# A nanobody against a YchJ family protein

The target is a YchJ family protein from Oceanospirillales, possibly a single domain of it.

Target sequence: MPSPDPTATCPCLSGQLYSRCCAPLHRGQKQAGSAEQLMRSRYSACALGLVDYLITTTQLSQRHLLDRAALSDWLSHSHWQRLEILATEAGGSDDSLGRVEFNAWYQLDGQGELLCHHESSRFIREAGNWVFVDPTVKPRAPGRNSPCPCGSGKKFKRCCADL

Starting nanobody (VHH): QVQLVESGGSLVQPGGSLRLSCAASGRGFSLYVMGWFRQAPGKEREFVAAISGSGRVTNYADSAKGRFTLSRDNTKNTVYLQMNSLKPDDTAVYYCAASEYPLVGANEERFNYWGQGTQVTVSS

The two are predicted to dock like this:
């Protein structure tokens, strides 16, 4: 895949140049500072076919449910058109959980129909980094006194249980 | 669009085996995650199993692990659920489903297309 023009607008439609928006995250030079930034960077990765980025920014426990070959094939046949952020809840620099609700519009090869993917995506911190938690795999509830799965070191009841 | 037609549902004795098939029509079968869900009378529809477009990744509900095997044949646009060691609790209408989203997950909200279902009855 050729690299996008550094003067191109970022595919996530933030209004910034790619070089100043998602590119540093895609290149591993920076980590996302918020759940929204991670979500936008994952949308840009879909638009740019960056399979490894989607895998490595998915919650570690869910990565085994992703088939690299199938994901690569799916991205090569999907053409992403528009992203609309509808709402955000938490997901800031001091948070360990975040939610981003959005519409993402795309077309598949050989189909003229514009498809809308609506999602309220959840994000958590793992070892300090924001990662996506796919809603198609419902989180198992940890015991209330168990270590929180986010890696904070707090008990679940004092950390993620309240979100 | 994809259309899904299940077959193979029947009445079996406990401990028996049954193979369900789901034939897909339409384009792009290999791009879809294919899944099976089931609904017993008076219960919510529940996840049974799902398989990635390539067939390399599978996900099974706990109730299915060790007894059910999901496979697909992309040259025939068909997915198969081999069910062994059937129990009365397996009695349900079994639905084939397809998802355009590539994660092999269990949440039915991700599945865009559904068949009409096939009845499996395990008599005591």
């Amino acid at each position: 895949m050729p690299s996008p023009d550094p003067t191109a607008t970022c595919p996530c439609l933030s209004g910034q140049l790619y070089s100043r928006c998602c590119a540093p995250l895609h290149r591993g030079q920076k980590q996302a500072g918020s759940a929204e930034q991670l979500m936008r960077s994952r949308y840009s990765a879909c638009a740019l076919g960056l399979v490894d980025y989607l895998i490595t920014t998915t919650q570690l426990s869910q990565r085994h449910l992703l088939d690299r070959a199938a994901l690569s094939d799916w991205l090569s046949h999907s053409h992403w058109q528009r992203l609309e952020i509808l709402a955000t809840e938490a997901g800031g620099s001091d948070d360990s959980l975040g939610r981003v609700e959005f519409n993402a519009w795309y077309q598949l090869d050989g189909q003229g129909e514009l498809l809308c993917h609506h999602e309220s995506s959840r994000f958590i911190r793992e070892a300090g980094n924001w990662v996506f938690v796919d809603p198609t795999v419902k989180p198992r509830a940890p015991g209330r006194n168990s270590p929180c799965p986010c890696g904070s070191g707090k008990k679940f009841k004092r950390c993620c249980a309240d979100l | 669009q994809v259309q899904l037609v299940e077959s193979g549902g029947s009445l079996v004795q406990p401990g028996g085996s049954l193979r369900l098939s789901c034939a897909a029509s339409g384009r792009g079968f290999s791009l879809y995650v294919m899944g099976w869900f089931r609904q017993a009378p008076g219960k919510e529809r529940e996840f049974v199993a799902a398989i990635s477009g390539s067939g390399r990744v599978t996900n099974y509900a706990d109730s299915a692990k060790g007894r059910f095997t999901l496979s697909r044949d992309n040259t025939k646009n068909t997915v198969y659920l081999q069910m062994n060691s059937l129990k009365p609790d397996d009695t349900a209408v079994y639905y084939c489903a397809a998802s355009e989203y590539p994660l092999v997950g269990a949440n039915e909200e991700r599945f865009n297309y559904w068949g009409q279902g096939t009845q499996v009855t395990v008599s005591s």

Residues are numbered sequentially along each chain, not by an antibody scheme. All structures and outcomes here are computed, and none is measured.

The starting design sits mainly on CDR3. Its Pro102 rests against the target's helical Leu71 and Trp74, Leu103 and Val104 follow the target loop at Leu65 and Leu66, and Arg110 forms salt bridges with the target's Glu119 and Asp134. In CDR2, Ser52 and Ser54 hydrogen-bond to target Asp67, while Leu31 of CDR1 lies against target Asp73 and His77.

Mutations are always in the nanobody. Each mutant is built on, and compared with, the working design, meaning the best so far.

## CDR3 beside the target's Trp74

Glu100 to Met with Pro102 to Val is predicted to leave the stability of the complex about the same. Val102 covers target Leu71 and Trp74 as proline did, while Met100 gives up the glutamate's hydrogen bonds to target Trp74 and Tyr106. New packing by the nanobody's Leu31 and Tyr101 may compensate. Neither mutation is kept.

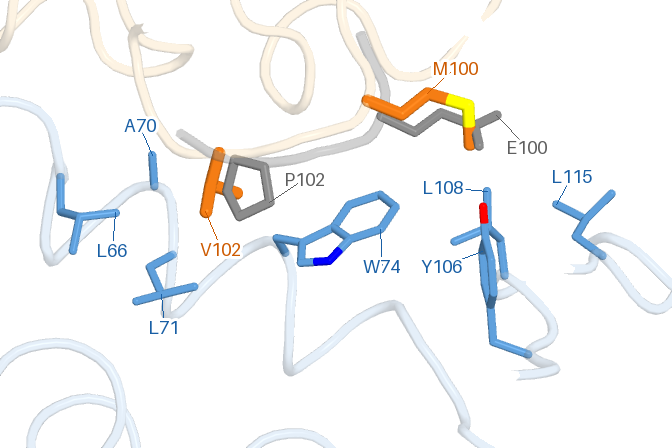
Pro102 to Val and Glu100 to Met near target Leu71, Trp74 and Tyr106, with old side chains gray, new ones orange and target residues blue. Dashes in these pictures mark polar contacts in a single prediction; only those that persist from model to model count as bonds in the text.

Pro102 to Tyr with Gly105 to Ser is predicted to stabilize the complex. The tyrosine lies against target Leu66 and Leu71 and hydrogen-bonds to Arg42, plausibly suiting a greasy site with a polar edge. Ser105 bonds to target Asp134, where glycine offered no side chain. Although the nanobody's Tyr101, Ala106 and Asn107 lose hydrogen bonds, this becomes the working design.

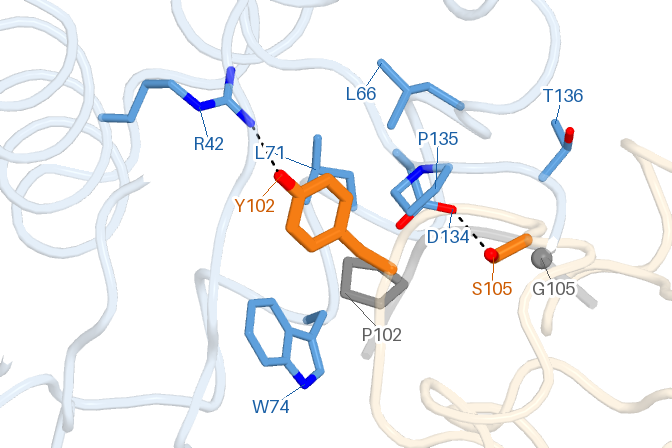
Pro102 to Tyr and Gly105 to Ser with target Arg42, Leu66, Leu71 and Asp134.

## CDR2 at the target's Asp67, and the flanks of CDR3

Ser54 to Thr with Glu100 to Arg gives a predicted gain in stability. Threonine keeps the hydrogen bond to target Asp67 and, with its extra methyl group, adds packing on Asp67, Ala69 and Ala70. Glu100 has only marginal contact in the working design, whereas Arg100 bonds to target Tyr106, bonds through its backbone to Trp74 and reaches Leu115. Both mutations carry forward.

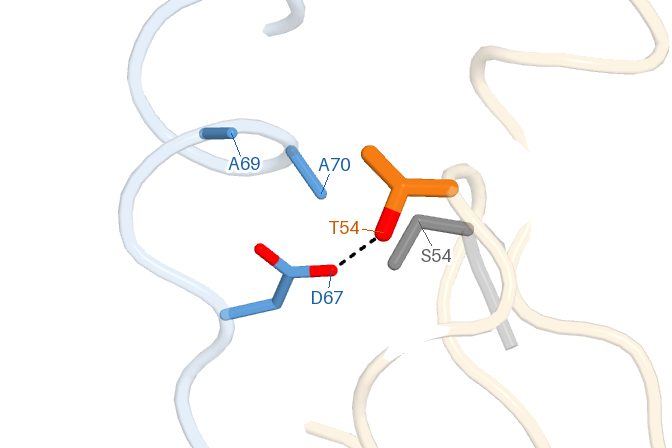
Ser54 to Thr beside target Asp67, Ala69 and Ala70.

Thr54 to Pro with Arg100 to Ser is predicted to destabilize the complex strongly. Proline cannot donate a hydrogen bond to target Asp67 and loses touch with Ala69. Ser100 retains the arginine's hydrogen bonds but falls short of target Leu115. A new salt bridge from the nanobody's Arg56 to Asp67 apparently cannot make up the difference.

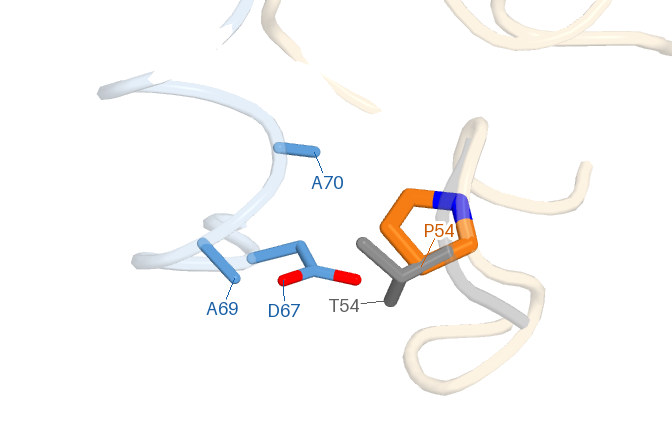
Thr54 to Pro beside target Asp67, Ala69 and Ala70.

With Tyr102 to Trp and Arg110 to Phe, predicted stability hardly moves. Tryptophan trades the bond to target Arg42 for packing on target Leu54. Phe110 stays against target Glu119 but cannot form salt bridges, and the nanobody's Tyr101 picks up a bond to Glu119. Gains may balance losses, and the working design stands.

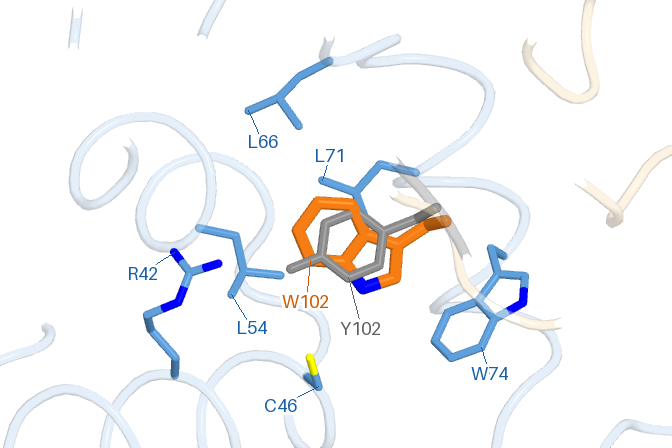
Tyr102 to Trp among target Arg42, Leu54, Leu66, Leu71 and Trp74.

Ser52 to Arg with Arg100 to Leu is predicted to be severely destabilizing. No reliable binding mode emerges, so the new contacts cannot be read. Arginine might seem a natural partner for target Asp67, but it may be too long for the space serine occupies.

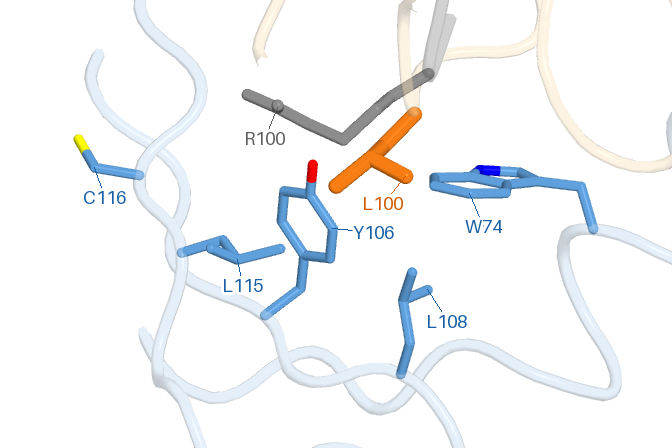
Arg100 to Leu near target Trp74, Tyr106, Leu108 and Leu115.

Thr54 to Asp with Arg110 to Lys brings a large predicted loss of stability. Asp54 replaces a hydrogen bond with a negative charge next to target Asp67, and Lys110 does not reproduce the salt bridges to target Glu119 and Asp134. Since the Phe110 mutant tolerates losing those bridges, repulsion at position 54 is the likelier cause.

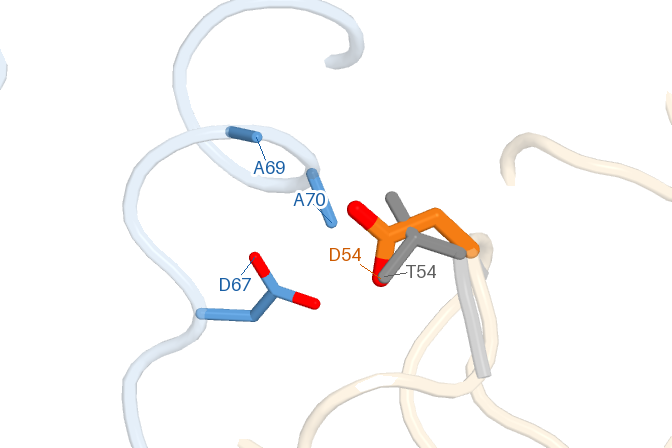
Thr54 to Asp beside target Asp67, Ala69 and Ala70.

Ser52 to His with Tyr102 to Val is also predicted to destabilize the complex severely. The nanobody cannot be placed with confidence. Valine does no evident harm as a replacement for proline in the first mutant, which casts suspicion on bulk at position 52, though the loss of tyrosine may contribute.

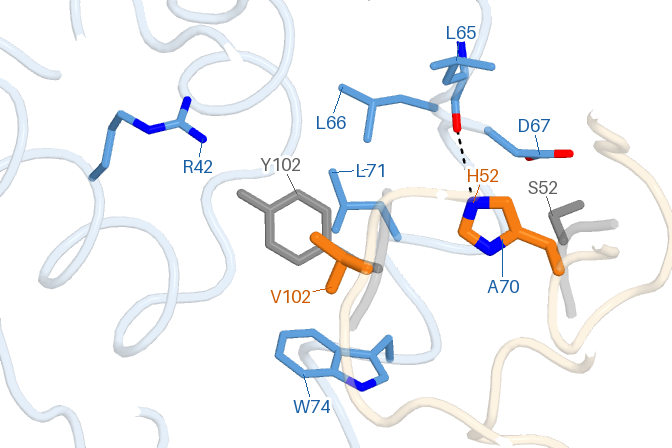
Tyr102 to Val and Ser52 to His near target Arg42, Asp67, Leu71 and Trp74.

## CDR1, CDR2 and the middle of CDR3

Leu31 to Phe with Leu103 to His makes little difference to predicted stability. Phe31 meets the same target residues as leucine: Asp73, Trp74 and His77. His103 leaves target Leu65 but reaches Gln62 and hydrogen-bonds to Asp134, perhaps an even exchange. The pair is not adopted.

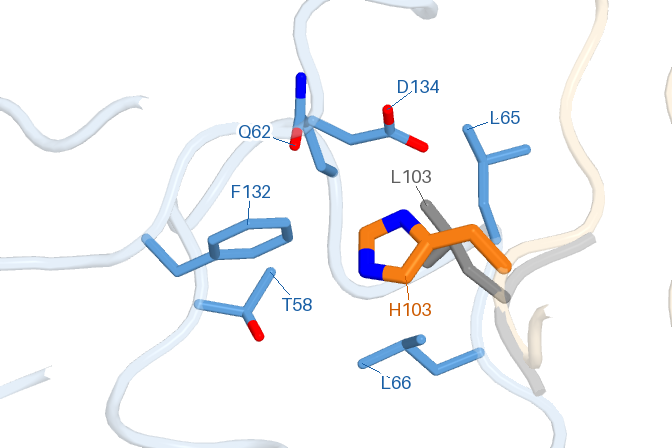
Leu103 to His among target Gln62, Leu65, Leu66 and Asp134.

Leu31 to Arg with Thr54 to Gln is predicted to destabilize the complex. Arg31 retains only target His77 and forms no salt bridge with Asp73. Gln54 merely grazes target Asp67, losing threonine's hydrogen bond and packing. Both long polar side chains seem to fit less closely than the compact ones they replace.

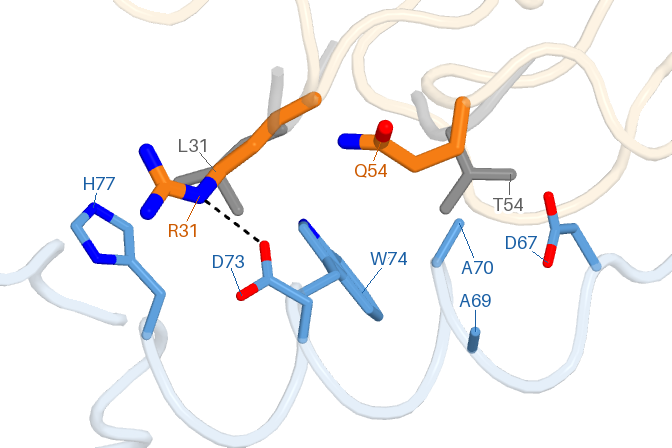
Thr54 to Gln and Leu31 to Arg along target Asp67, Ala70, Asp73 and His77.

Predicted stability falls sharply with Tyr102 to Arg and Ser105 to Tyr. Arg102 still lies on target Leu71 and Trp74 but loses Leu66 and the bond to Arg42, whose positive charge it now shares. Tyr105 packs against target Asp134 and Val137 without serine's hydrogen bond. The nanobody's Arg110 also loses its salt bridge to Glu119.

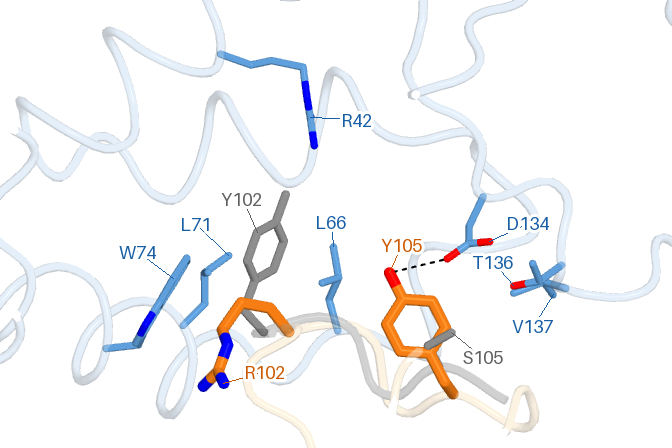
Tyr102 to Arg and Ser105 to Tyr with target Arg42, Leu66, Asp134 and Val137.

Ser52 to Pro with Arg100 to Leu is predicted to destabilize the complex greatly. Pro52 has no hydroxyl for target Asp67 and scarcely reaches it. Leu100 loses the bond to target Tyr106 and packs on Leu108 in place of Leu115. Either mutation could be responsible.

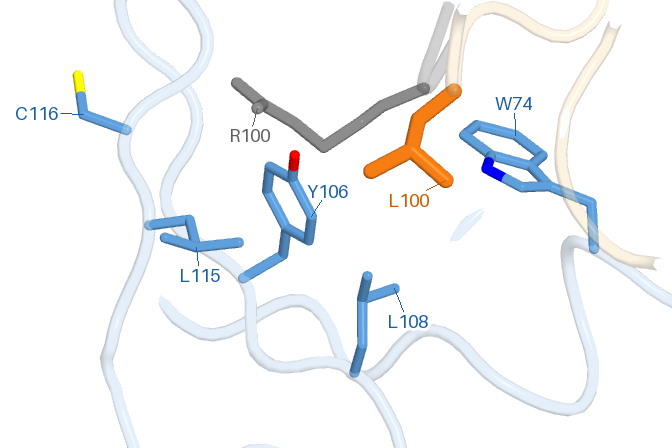
Arg100 to Leu near target Trp74, Tyr106, Leu108 and Leu115.

Tyr101 to Phe with Leu103 to Phe is predicted to stabilize the complex. Tyr101 makes no hydrogen bond to the target in the working design, so its hydroxyl is probably expendable, and Phe101 adds target Phe132 to its contact with His117. Phe103 keeps target Leu65, Leu66 and Asp134 and extends to Gln62. The nanobody's Asn107 also regains its bond to the Pro135 backbone. This is the new working design.

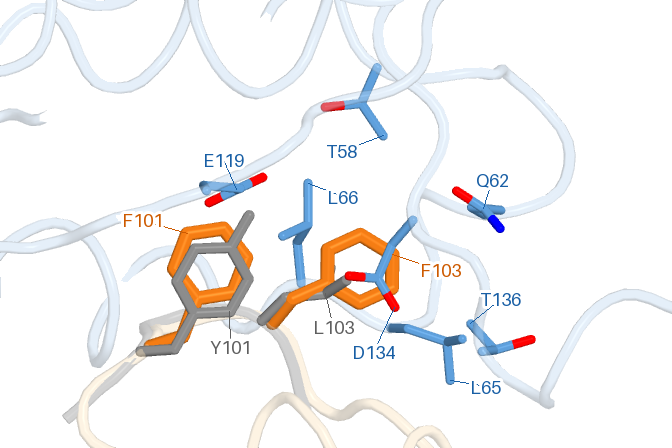
Leu103 to Phe and Tyr101 to Phe near target Gln62, Leu65, Leu66 and Asp134.

Leu31 to Ile with Phe101 to Gln lowers predicted stability. Ile31 leaves target Asp73 and His77 for Leu108. Gln101 hydrogen-bonds to target His117 but loses Phe132, suggesting that a polar bond may be a poor substitute for aromatic packing here.

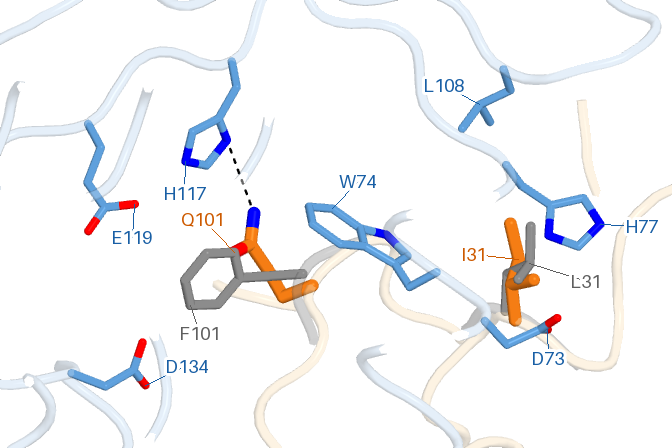
Leu31 to Ile and Phe101 to Gln with target Asp73, His77, Leu108 and His117.

## CDR3 along the target's loops and strands

Tyr102 to Arg with Ala106 to Leu is predicted to destabilize the complex. Arginine again loses target Arg42 and Leu66. Leu106 keeps the backbone bond to target Thr136 and adds packing on Val137. Farther off, the nanobody's Arg27, Leu31 and Arg100 lose contacts, so the effect may not be purely local.

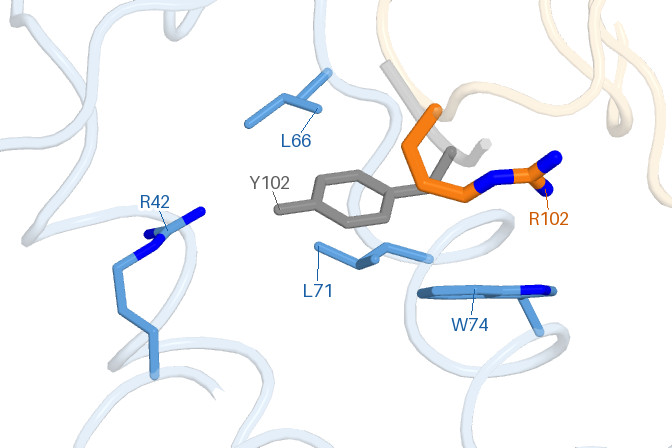
Tyr102 to Arg among target Arg42, Leu66, Leu71 and Trp74.

A large predicted destabilization follows Arg27 to Leu with Val104 to Tyr. Leu27, in CDR1, cannot make arginine's hydrogen bond to the backbone of target Gly110. Tyr104 still touches target Leu65, but its backbone bond to that residue is gone. Phe101 and Phe103 also lose packing, as though the bulky ring displaces CDR3.

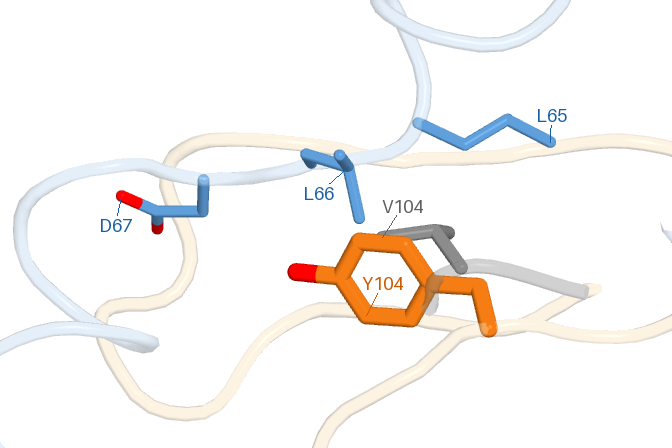
Val104 to Tyr beside target Leu65, Leu66 and Asp67.

Arg100 to Tyr with Tyr102 to Phe is predicted to make the complex less stable. Tyr100 exchanges the bond to target Tyr106 for one to the Cys116 backbone, and packs on Tyr106 and His117. Phe102 preserves the packing of tyrosine but has no hydroxyl for target Arg42. The Trp102 mutant tolerates that loss, so it may be only part of the explanation. The nanobody's Asn107 also loses its bond to Pro135.

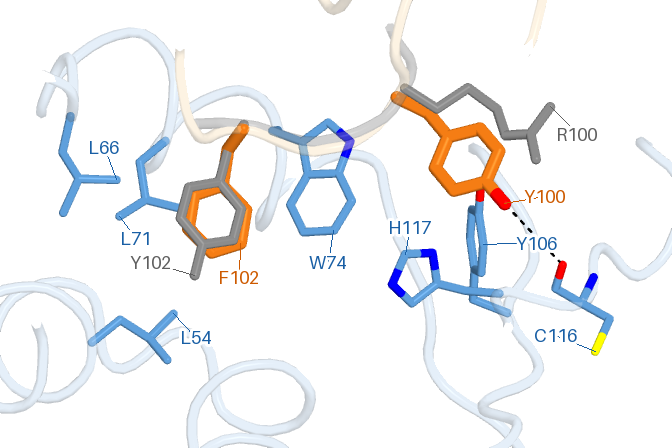
Tyr102 to Phe and Arg100 to Tyr with target Leu66, Trp74, Tyr106, Cys116 and His117.

## The whole interface

The best design carries Ser54 to Thr, Glu100 to Arg, Tyr101 to Phe, Pro102 to Tyr, Leu103 to Phe and Gly105 to Ser. Its complex is confidently modelled and predicted to be far more stable than the starting one.

Final sequence: QVQLVESGGSLVQPGGSLRLSCAASGRGFSLYVMGWFRQAPGKEREFVAAISGTGRVTNYADSAKGRFTLSRDNTKNTVYLQMNSLKPDDTAVYYCAASRFYFVSANEERFNYWGQGTQVTVSS

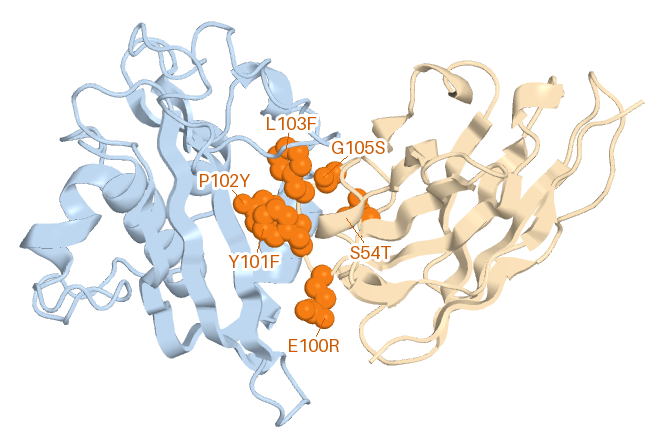
The final complex, with the target pale blue, the nanobody pale orange and side chains that differ from the start as orange spheres.

Because the mutations come in pairs, preferences at single positions are inferences. The predictions favor an aromatic core in CDR3: Phe101 against target His117 and Phe132, Tyr102 on Leu66, Leu71 and Trp74 with its hydroxyl at Arg42, and Phe103 along the Leu65 loop. Around it, they favor Arg100 at target Tyr106, Val104 bonded to the Leu65 backbone, and a small Ser105 at Asp134. Target Asp67 appears best served by the short hydroxyl side chains of Ser52 and Thr54, and the helix at Asp73 and His77 by leucine or phenylalanine at 31.

The predictions disfavor bulk or proline at 52, proline, glutamine or negative charge at 54, arginine at 31 or 102, and tyrosine at 104 or 105.